The target here is a DUF4878 domain-containing protein from Flavobacterium, and the binder is an 81-residue minibinder built from helices. The two sequences are:

Target: MRRSISFFAILALFANCNNKSSDETKSPKKADVAEESKSPKETVQAYLSATNHFDFETAKKFLISNKENQMILETLKKMEKSIPDKEKTRFIDKEKKASYFEKEITDSTAQIIVTPDMDAVMPIEFNLKKVNNNWLIESVISH

Starting design: MDELIEAMLDYVRSLKDDGTLTPDVLVEAFRDFLRKLEKQLEEAEGDASLEELEEKILDAIYVIFWQMGGIISSVLRREQQ

Predicted complex (target, then binder):
Amino acid sequence: MRRSISFFAILALFANCNNKSSDETKSPKKADVAEESKSPKETVQAYLSATNHFDFETAKKFLISNKENQMILETLKKMEKSIPDKEKTRFIDKEKKASYFEKEITDSTAQIIVTPDMDAVMPIEFNLKKVNNNWLIESVISH
Amino acid sequence: MDELIEAMLDYVRSLKDDGTLTPDVLVEAFRDFLRKLEKQLEEAEGDASLEELEEKILDAIYVIFWQMGGIISSVLRREQQ
Repeated sequence: MRRSISFFAILALFANCNNKSSDETKSPKKADVAEESKSPKETVQAYLSATNHFDFETAKKFLISNKENQMILETLKKMEKSIPDKEKTRFIDKEKKASYFEKEITDSTAQIIVTPDMDAVMPIEFNLKKVNNNWLIESVISH
Repeated sequence: MDELIEAMLDYVRSLKDDGTLTPDVLVEAFRDFLRKLEKQLEEAEGDASLEELEEKILDAIYVIFWQMGGIISSVLRREQQ
């Protein structure tokens, strides 16, 4: 049973016991710095790192909430169940070996082309949009 | 190896023509792809060649996992063309 990993929220309960009298002020300090400093490329890297760890809750945070992105995540979640556990370790850190090309970056949009470090079929294009000062993935296109 | 990847991707692209692009259909296509890969491993029952083929197959699994999201989005966004 692997449900114990999903209980990382229990750590939040324990922090609530220790810091509960204090406040919810912790939320802006870490998010502000990380979100404002994360470039379009870093957003793509973080998304791919999350999916390569099969951490789809974290991956969801880097996507704009739309029908296509929800379908992608739902499909990847279901695909994971078909991958033997011993093969899953080969996914870890694969995104760190990929090549990243910043095709176009404006004040509000970005295009990042990712080429895996292998004889992959096609590069993948990530299209990002700046939302509330955070770069989020609007769409992913394979050619 | 590349042929299996392309065949799976072509199949996914064809699903839009039928209006059947759903997560469950895509996962079944992925499971069928995995079965075909495993049959290639079984048919290649040689000592060293099996290990080399197995590594290539595991990399192909990663590529499909990674590419599936891009194809889904591309197919769904082409409605205007």

In the starting model, two binder helices do most of the work. On helix 3, Tyr62, Phe65 and Trp66 lie against a largely greasy surface that includes the target's Phe54, Phe56, Phe91, Val114 and Ile124. Helix 2 runs alongside, with Pro23, Leu26, Val27 and Phe30 near the target's Met71, Thr75, Lys78 and Met79. Charged pairs sit around this core: binder Asp24 with target Lys78, Asp59 with Arg90, and Arg77 with Glu68. One awkward spot is Glu54, which lies close to the target's Glu87, a like charge.

All structures and outcomes below are computed from models and interface scores; nothing has been measured at the bench. Each round is compared with the best design so far.

### Round 1: p.Pro23Trp

The mutation p.Pro23Trp, near the start of helix 2, is expected to make a much weaker binder, so the starting design stays the best design so far. Pro23 rests on the target's Met71, Glu74 and Lys78. The model doesn't settle on a dependable placement for Trp23, so there are no new contacts to compare. The much larger side chain may simply not fit here, but that is a guess.

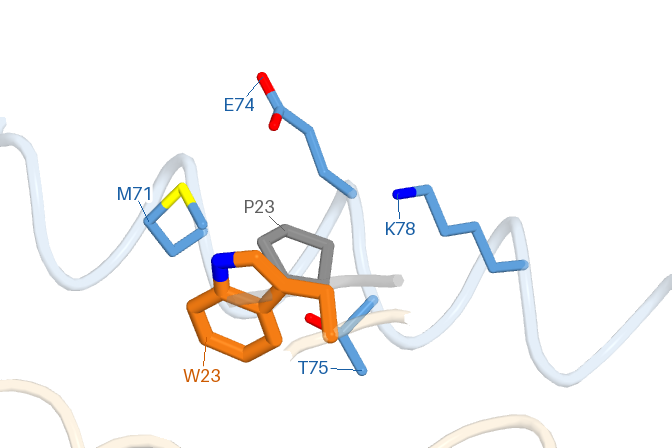
Close-up of p.Pro23Trp with the target's Met71, Glu74, Thr75 and Lys78; the old side chain is gray, the new one orange and the target's residues blue. These views use one predicted model apiece and draw its polar contacts as dashes; only those that persist from model to model count as bonds in the text.

### Round 2: p.Pro23Asp/p.Ser73Ala

With p.Pro23Asp/p.Ser73Ala, predicted affinity is lower, and the pair is dropped. Asp23 has no steady contact with the target, where Pro23 touched Met71, Glu74 and Lys78. On helix 3, Ser73 gives up a hydrogen bond to the backbone of target Val140, and Ala73 rests on Glu68 instead. The whole pose also shifts, and Asp24 loses its salt bridge with Lys78. A likely reason is that polar and charged contacts are lost without an equal return, though the two mutations can't be separated.

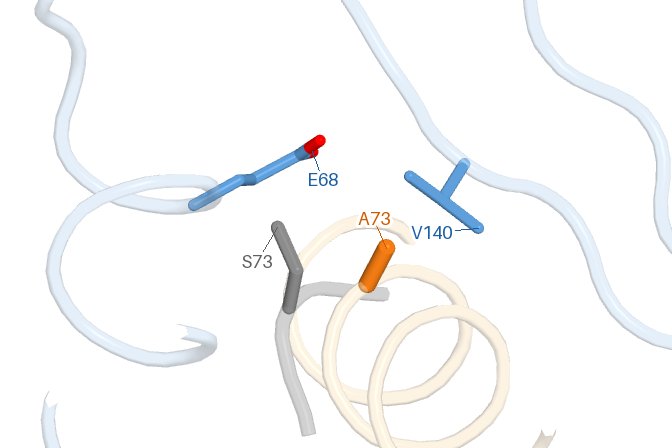
Close-up of p.Ser73Ala with the target's Glu68 and Val140, the old binder laid onto the new pose.

### Round 3: p.Gly70Glu

Placing a glutamate on helix 3 through p.Gly70Glu gives a poorer predicted binder, and Gly70 is kept. The glycine only grazes the target's Val140, Ile141 and Ser142. Glu70 leans more firmly on Ile141 and Ser142, but the nearby Gln67 loses its hydrogen bond to Ser142. The extra contact probably doesn't repay placing a charge beside greasy Ile141.

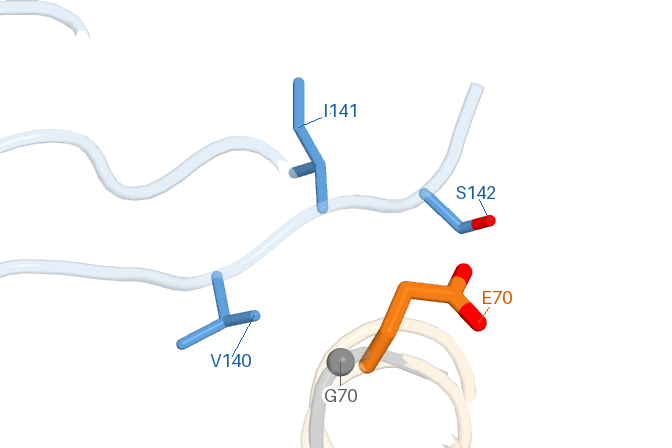
Close-up of p.Gly70Glu with the target's Val140, Ile141 and Ser142.

### Round 4: p.Pro23Leu

Back at the start of helix 2, p.Pro23Leu scores about level with the best design so far, which is left unchanged. Leu23 itself has only light contact with the target's Met71 and Thr75, less than Pro23 had. Its neighbors move, though: Leu26 and Val27 now reach Met79, and Leu34 reaches Ile83, while Tyr62 gives up Met118 and Phe65 gives up Phe56. These greasy gains and losses may roughly cancel.

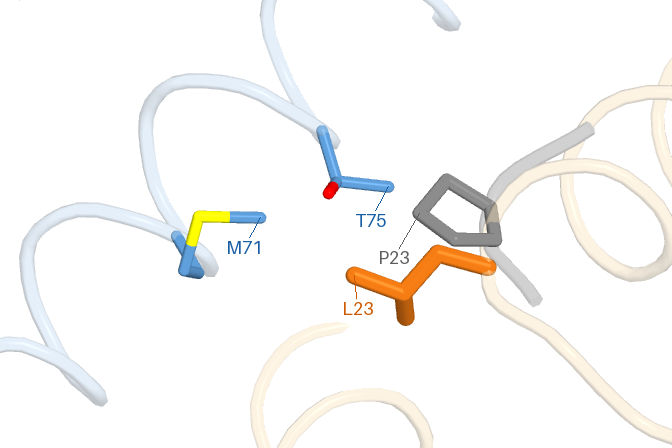
Close-up of p.Pro23Leu with the target's Met71 and Thr75, the old binder laid onto the new pose.

### Round 5: p.Gly70Ser

A small polar side chain at the same helix 3 position, p.Gly70Ser, leaves predicted affinity essentially unchanged, and the mutation isn't carried forward. Ser70 touches the target's Ile141 and Ser142, just as Glu70 does in round 3, and Gln67 again loses its hydrogen bond to Ser142. Since the listed contacts match, they don't explain why the two mutations score differently. Serine's small size and lack of charge may make it easier to tolerate.

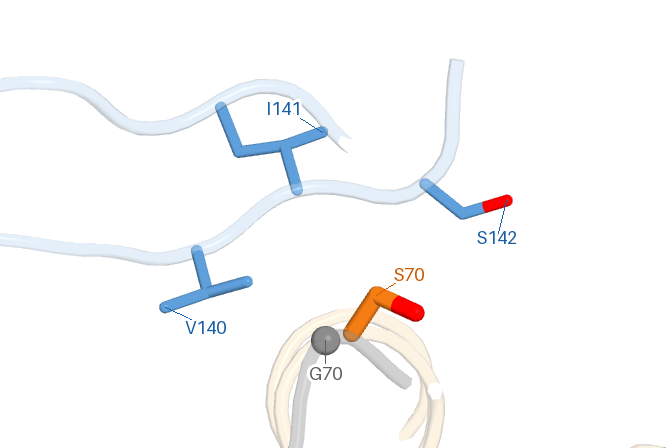
Close-up of p.Gly70Ser with the target's Val140, Ile141 and Ser142.

### Round 6: p.Pro23Gly

The mutation p.Pro23Gly underperforms in silico, so Pro23 remains. Gly23 has no side chain to lay against the target, and only a slight touch on Thr75 is left where Pro23 covered Met71, Glu74 and Lys78. The lost greasy surface is the probable cause.

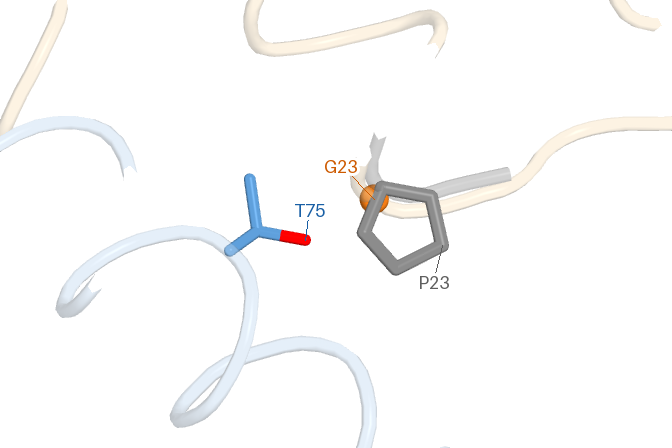
Close-up of p.Pro23Gly with the target's Thr75, the old binder laid onto the new pose.

### Round 7: p.Arg31Lys

Swapping one positive side chain for another on helix 2, p.Arg31Lys comes out even with the best design so far, which stands. Arg31 makes only marginal contact with the target's Ser82, and Lys31 does the same. With the charge kept and so little contact at stake, a flat result is unsurprising.

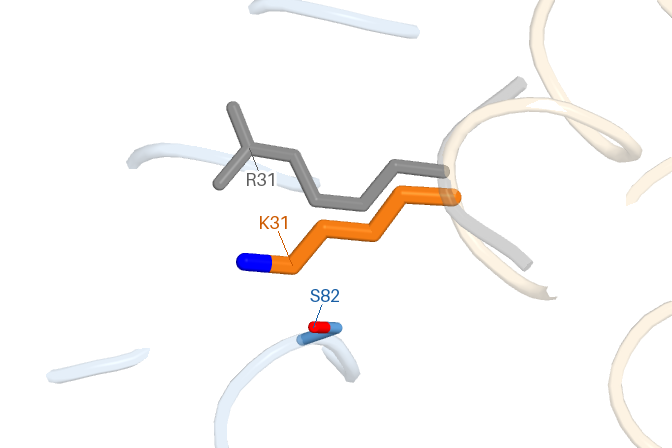
Close-up of p.Arg31Lys with the target's Ser82, the old binder laid onto the new pose.

### Round 8: p.Asp2Asn/p.Leu26Arg

The pair p.Asp2Asn/p.Leu26Arg is far inferior by the score and is discarded. Residue 2, on helix 1, has no steady contact with the target before or after. Leu26, on helix 2, sits against the target's Met71 and Thr75, while Arg26 holds no steady contact at all. Binder Arg77 gains a hydrogen bond to Ser139, which evidently doesn't make up the difference. Losing a greasy side chain for a charged one at position 26 is the likelier problem, but the round doesn't test it alone.

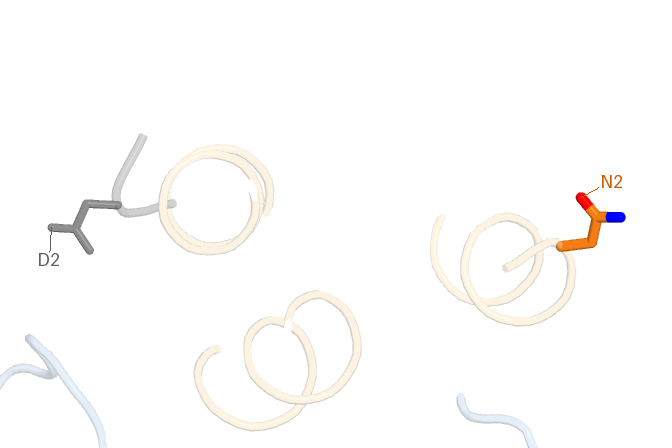
Close-up of p.Asp2Asn, the old binder laid onto the new pose, with no target residue close enough to be drawn.

### Round 9: p.Leu58Asp

On helix 3, p.Leu58Asp is expected to be a stronger binder, and it becomes the best design so far. Leu58 lies against the target's Glu87 and Arg90. Asp58 keeps its contact with Arg90 and adds a salt bridge to it, although it also puts a like charge near Glu87. The attraction to Arg90 presumably outweighs that repulsion. Elsewhere, Pro23 loses Glu74 and Lys78, and Leu26 moves from Thr75 to Met79.

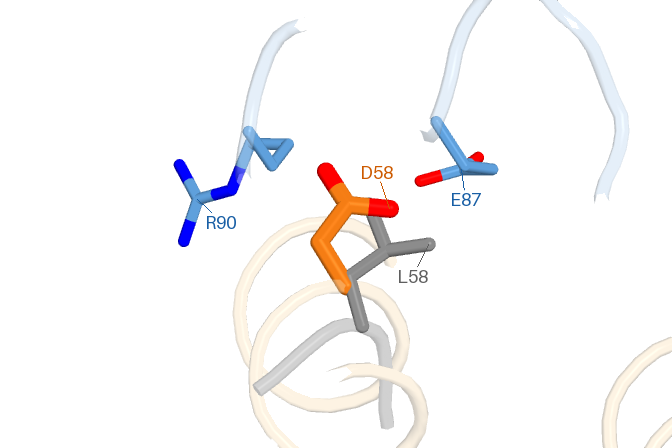
Close-up of p.Leu58Asp with the target's Glu87 and Arg90.

### Round 10: p.Leu26Val/p.Asp59Trp

Made on the Asp58 design, p.Leu26Val/p.Asp59Trp is a poorer predicted binder and isn't kept. In the best design so far, Asp59 pairs with the target's Lys94 and touches Met118. Trp59 spreads over Lys94, Lys97, Pro116, Asp117 and Met118, but the salt bridge is gone. On helix 2, Val26 contacts Thr75 where Leu26 contacted Met79. Broader contact may not replace a charge pair beside lysines, though either mutation could be responsible.

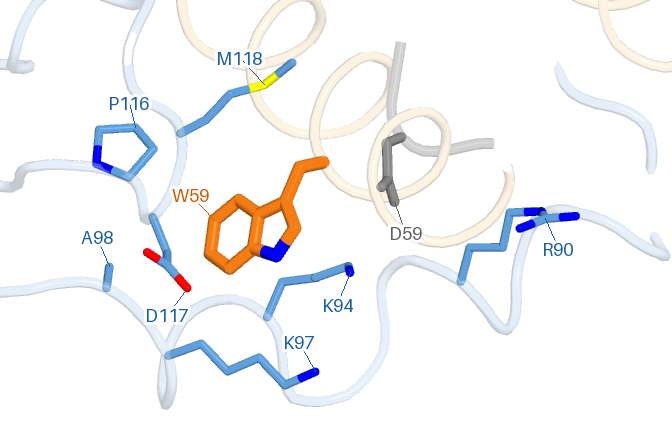
Close-up of p.Asp59Trp with the target's Arg90, Lys94, Lys97, Ala98, Pro116, Asp117 and Met118.

### Round 11: p.Asp59Trp/p.Leu76Ile

The same tryptophan with a different partner, p.Asp59Trp/p.Leu76Ile, also has lower predicted affinity, so the Asp58 design still leads. Trp59 again covers Lys94, Lys97 and Met118 without the salt bridge to Lys94. Further along helix 3, Ile76 keeps the target's Glu68 and Met71 but loses Lys67. The missing charge pair is a plausible shared cause of rounds 10 and 11, yet neither round isolates it.

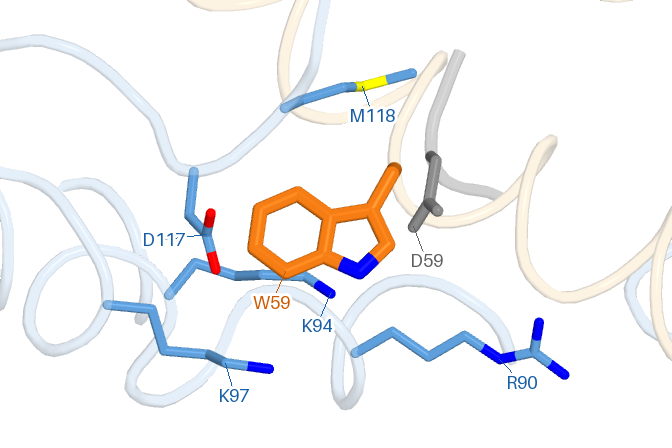
Close-up of p.Asp59Trp with the target's Arg90, Lys94, Lys97, Asp117 and Met118.

### Round 12: p.Phe65Trp/p.Trp66Phe

Exchanging two neighboring aromatics on helix 3, p.Phe65Trp/p.Trp66Phe outperforms the best design so far in silico and replaces it. Trp65 keeps Phe65's greasy surroundings, including the target's Phe54, Phe56, Leu76 and Phe91, then adds Thr51, Glu80 and a hydrogen bond to Asn52. Phe66 gives up Leu48 but stays on Val114, Pro116 and Ile124. The larger aromatic seems to suit position 65 and the smaller one seems enough at 66, although only the pair is tested.

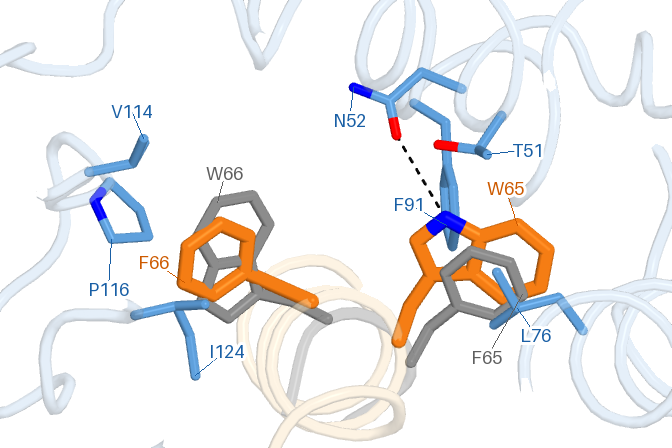
Close-up of p.Phe65Trp/p.Trp66Phe with the target's Thr51, Asn52, Leu76, Phe91, Val114, Pro116 and Ile124.

### Round 13: p.Asp24Ala/p.Val27Arg

On helix 2, p.Asp24Ala/p.Val27Arg is predicted to bind far more weakly, and both mutations are dropped. Asp24 forms a salt bridge with the target's Lys78, and Ala24 has no steady contact. Arg27 still touches Lys78 and adds Met79. Together, the mutations remove a negative charge near Lys78 and bring in a positive one, which likely turns attraction into repulsion. The share of each is unknown.

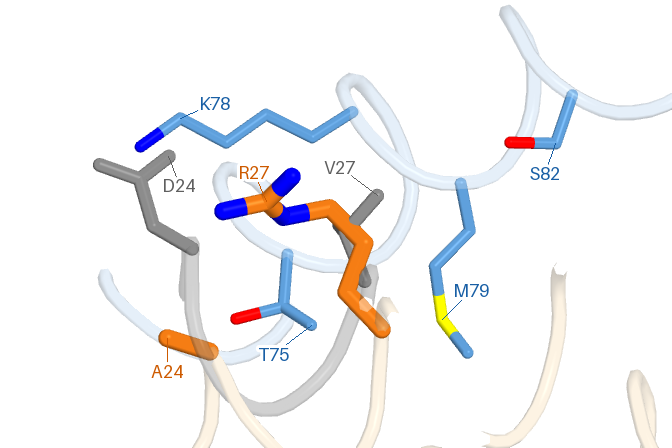
Close-up of p.Val27Arg/p.Asp24Ala with the target's Thr75, Lys78, Met79 and Ser82.

### Round 14: p.Glu54Tyr/p.Arg77His

The helix 3 pair p.Glu54Tyr/p.Arg77His is inferior by the score, and the best design so far holds its place. Residue 54 has no steady contact with the target in either version. Arg77 has a salt bridge with Glu68 and a hydrogen bond to Ser139; His77 keeps only Glu68, through a hydrogen bond and packing. Histidine's weaker positive charge may be the reason, with the caveat that Tyr54 comes along too.

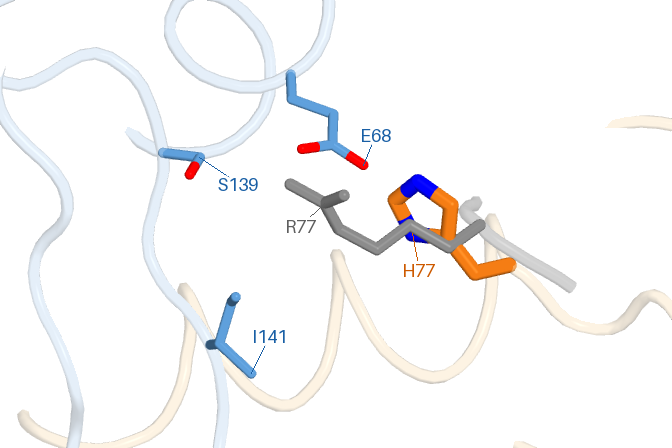
Close-up of p.Arg77His with the target's Glu68, Ser139 and Ile141.

### Round 15: p.Ser73Tyr

A bulky aromatic on helix 3, p.Ser73Tyr, is expected to be a weaker binder, so Ser73 stays. Tyr73 lies over the target's Glu68, Ser139 and Val140, but the hydrogen bond from Ser73 to the backbone of Val140 disappears. Gln67 gains one to Ser142, while Pro23 loses Lys78. The added surface apparently doesn't offset the lost polar contact.

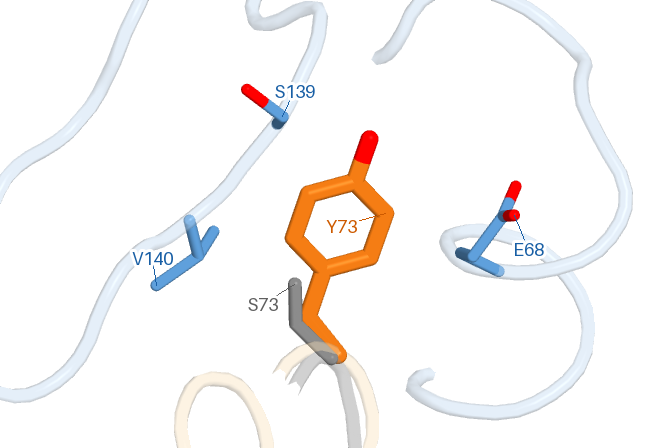
Close-up of p.Ser73Tyr with the target's Glu68, Ser139 and Val140.

### Round 16: p.Gly69Pro/p.Leu76Val

Also on helix 3, p.Gly69Pro/p.Leu76Val is a better predicted binder and becomes the best design so far. Gly69 only brushes the target's Ile72 and Val140, whereas Pro69 rests properly on both. Val76 touches Lys67, Glu68 and Met71, where Leu76 had just Glu68. Leu21 and Pro23 lose some contacts, while Leu26 gains Met79 and Leu34 gains Ile83. More greasy contact is a reasonable explanation, but the two mutations aren't separated. Proline often disrupts helices, so this one deserves extra caution.

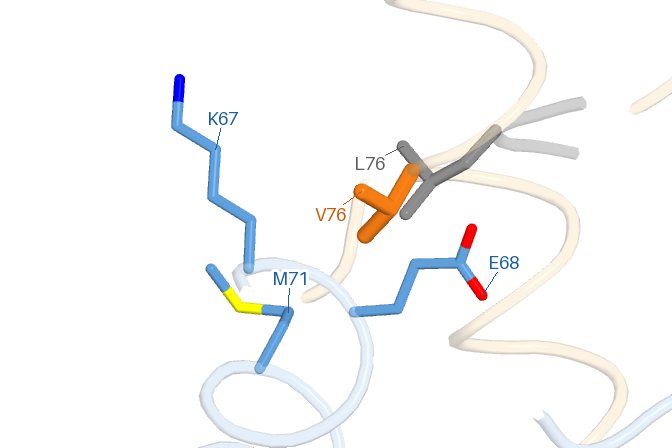
Close-up of p.Leu76Val with the target's Lys67, Glu68 and Met71.

### The final design

The round 16 design is the overall best, and its predicted affinity is far higher than that of the starting design. It carries p.Leu58Asp/p.Phe65Trp/p.Trp66Phe/p.Gly69Pro/p.Leu76Val.

Final design: MDELIEAMLDYVRSLKDDGTLTPDVLVEAFRDFLRKLEKQLEEAEGDASLEELEEKIDDAIYVIWFQMPGIISSVVRREQQ

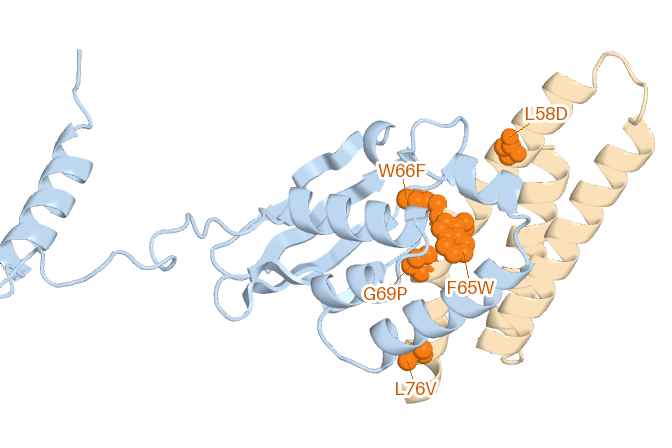
The whole final complex, with the target pale blue, the binder pale orange and the side chains that differ from the start shown as orange spheres.

### What this target wants from a binder

The predictions favor a helix 3 with a greasy, aromatic center. Tyr62, Trp65 and Phe66 cover the target's Phe54, Phe56, Phe91, Val114 and Ile124, with a large aromatic at 65 and a smaller one at 66, a preference seen only as a pair. Pro69 and Val76 extend this surface toward Ile72 and Met71, again tested only together.

Around that center, charges should oppose the target's. Asp58 facing Arg90 is the clearest case, because it was tested alone. Keeping Asp59 near Lys94, Asp24 near Lys78 and Arg77 near Glu68 also looks wise, though the evidence there comes from paired mutations.

On helix 2, position 23 seems to want a modest greasy side chain: proline and leucine score alike, while glycine and tryptophan do worse, as does aspartate in a pair. Leu26 and Val27 are best left greasy, since the pairs that put arginine at either position fall far behind.

Finally, the predictions advise against a charge at position 70, where serine is tolerated and glutamate is not. Ser73 is also best left alone: tyrosine there scores worse, and so does alanine in a pair. The reason is less certain, because the final model no longer shows a steady contact for Ser73, and Arg77 bonds to the backbone of Val140 instead.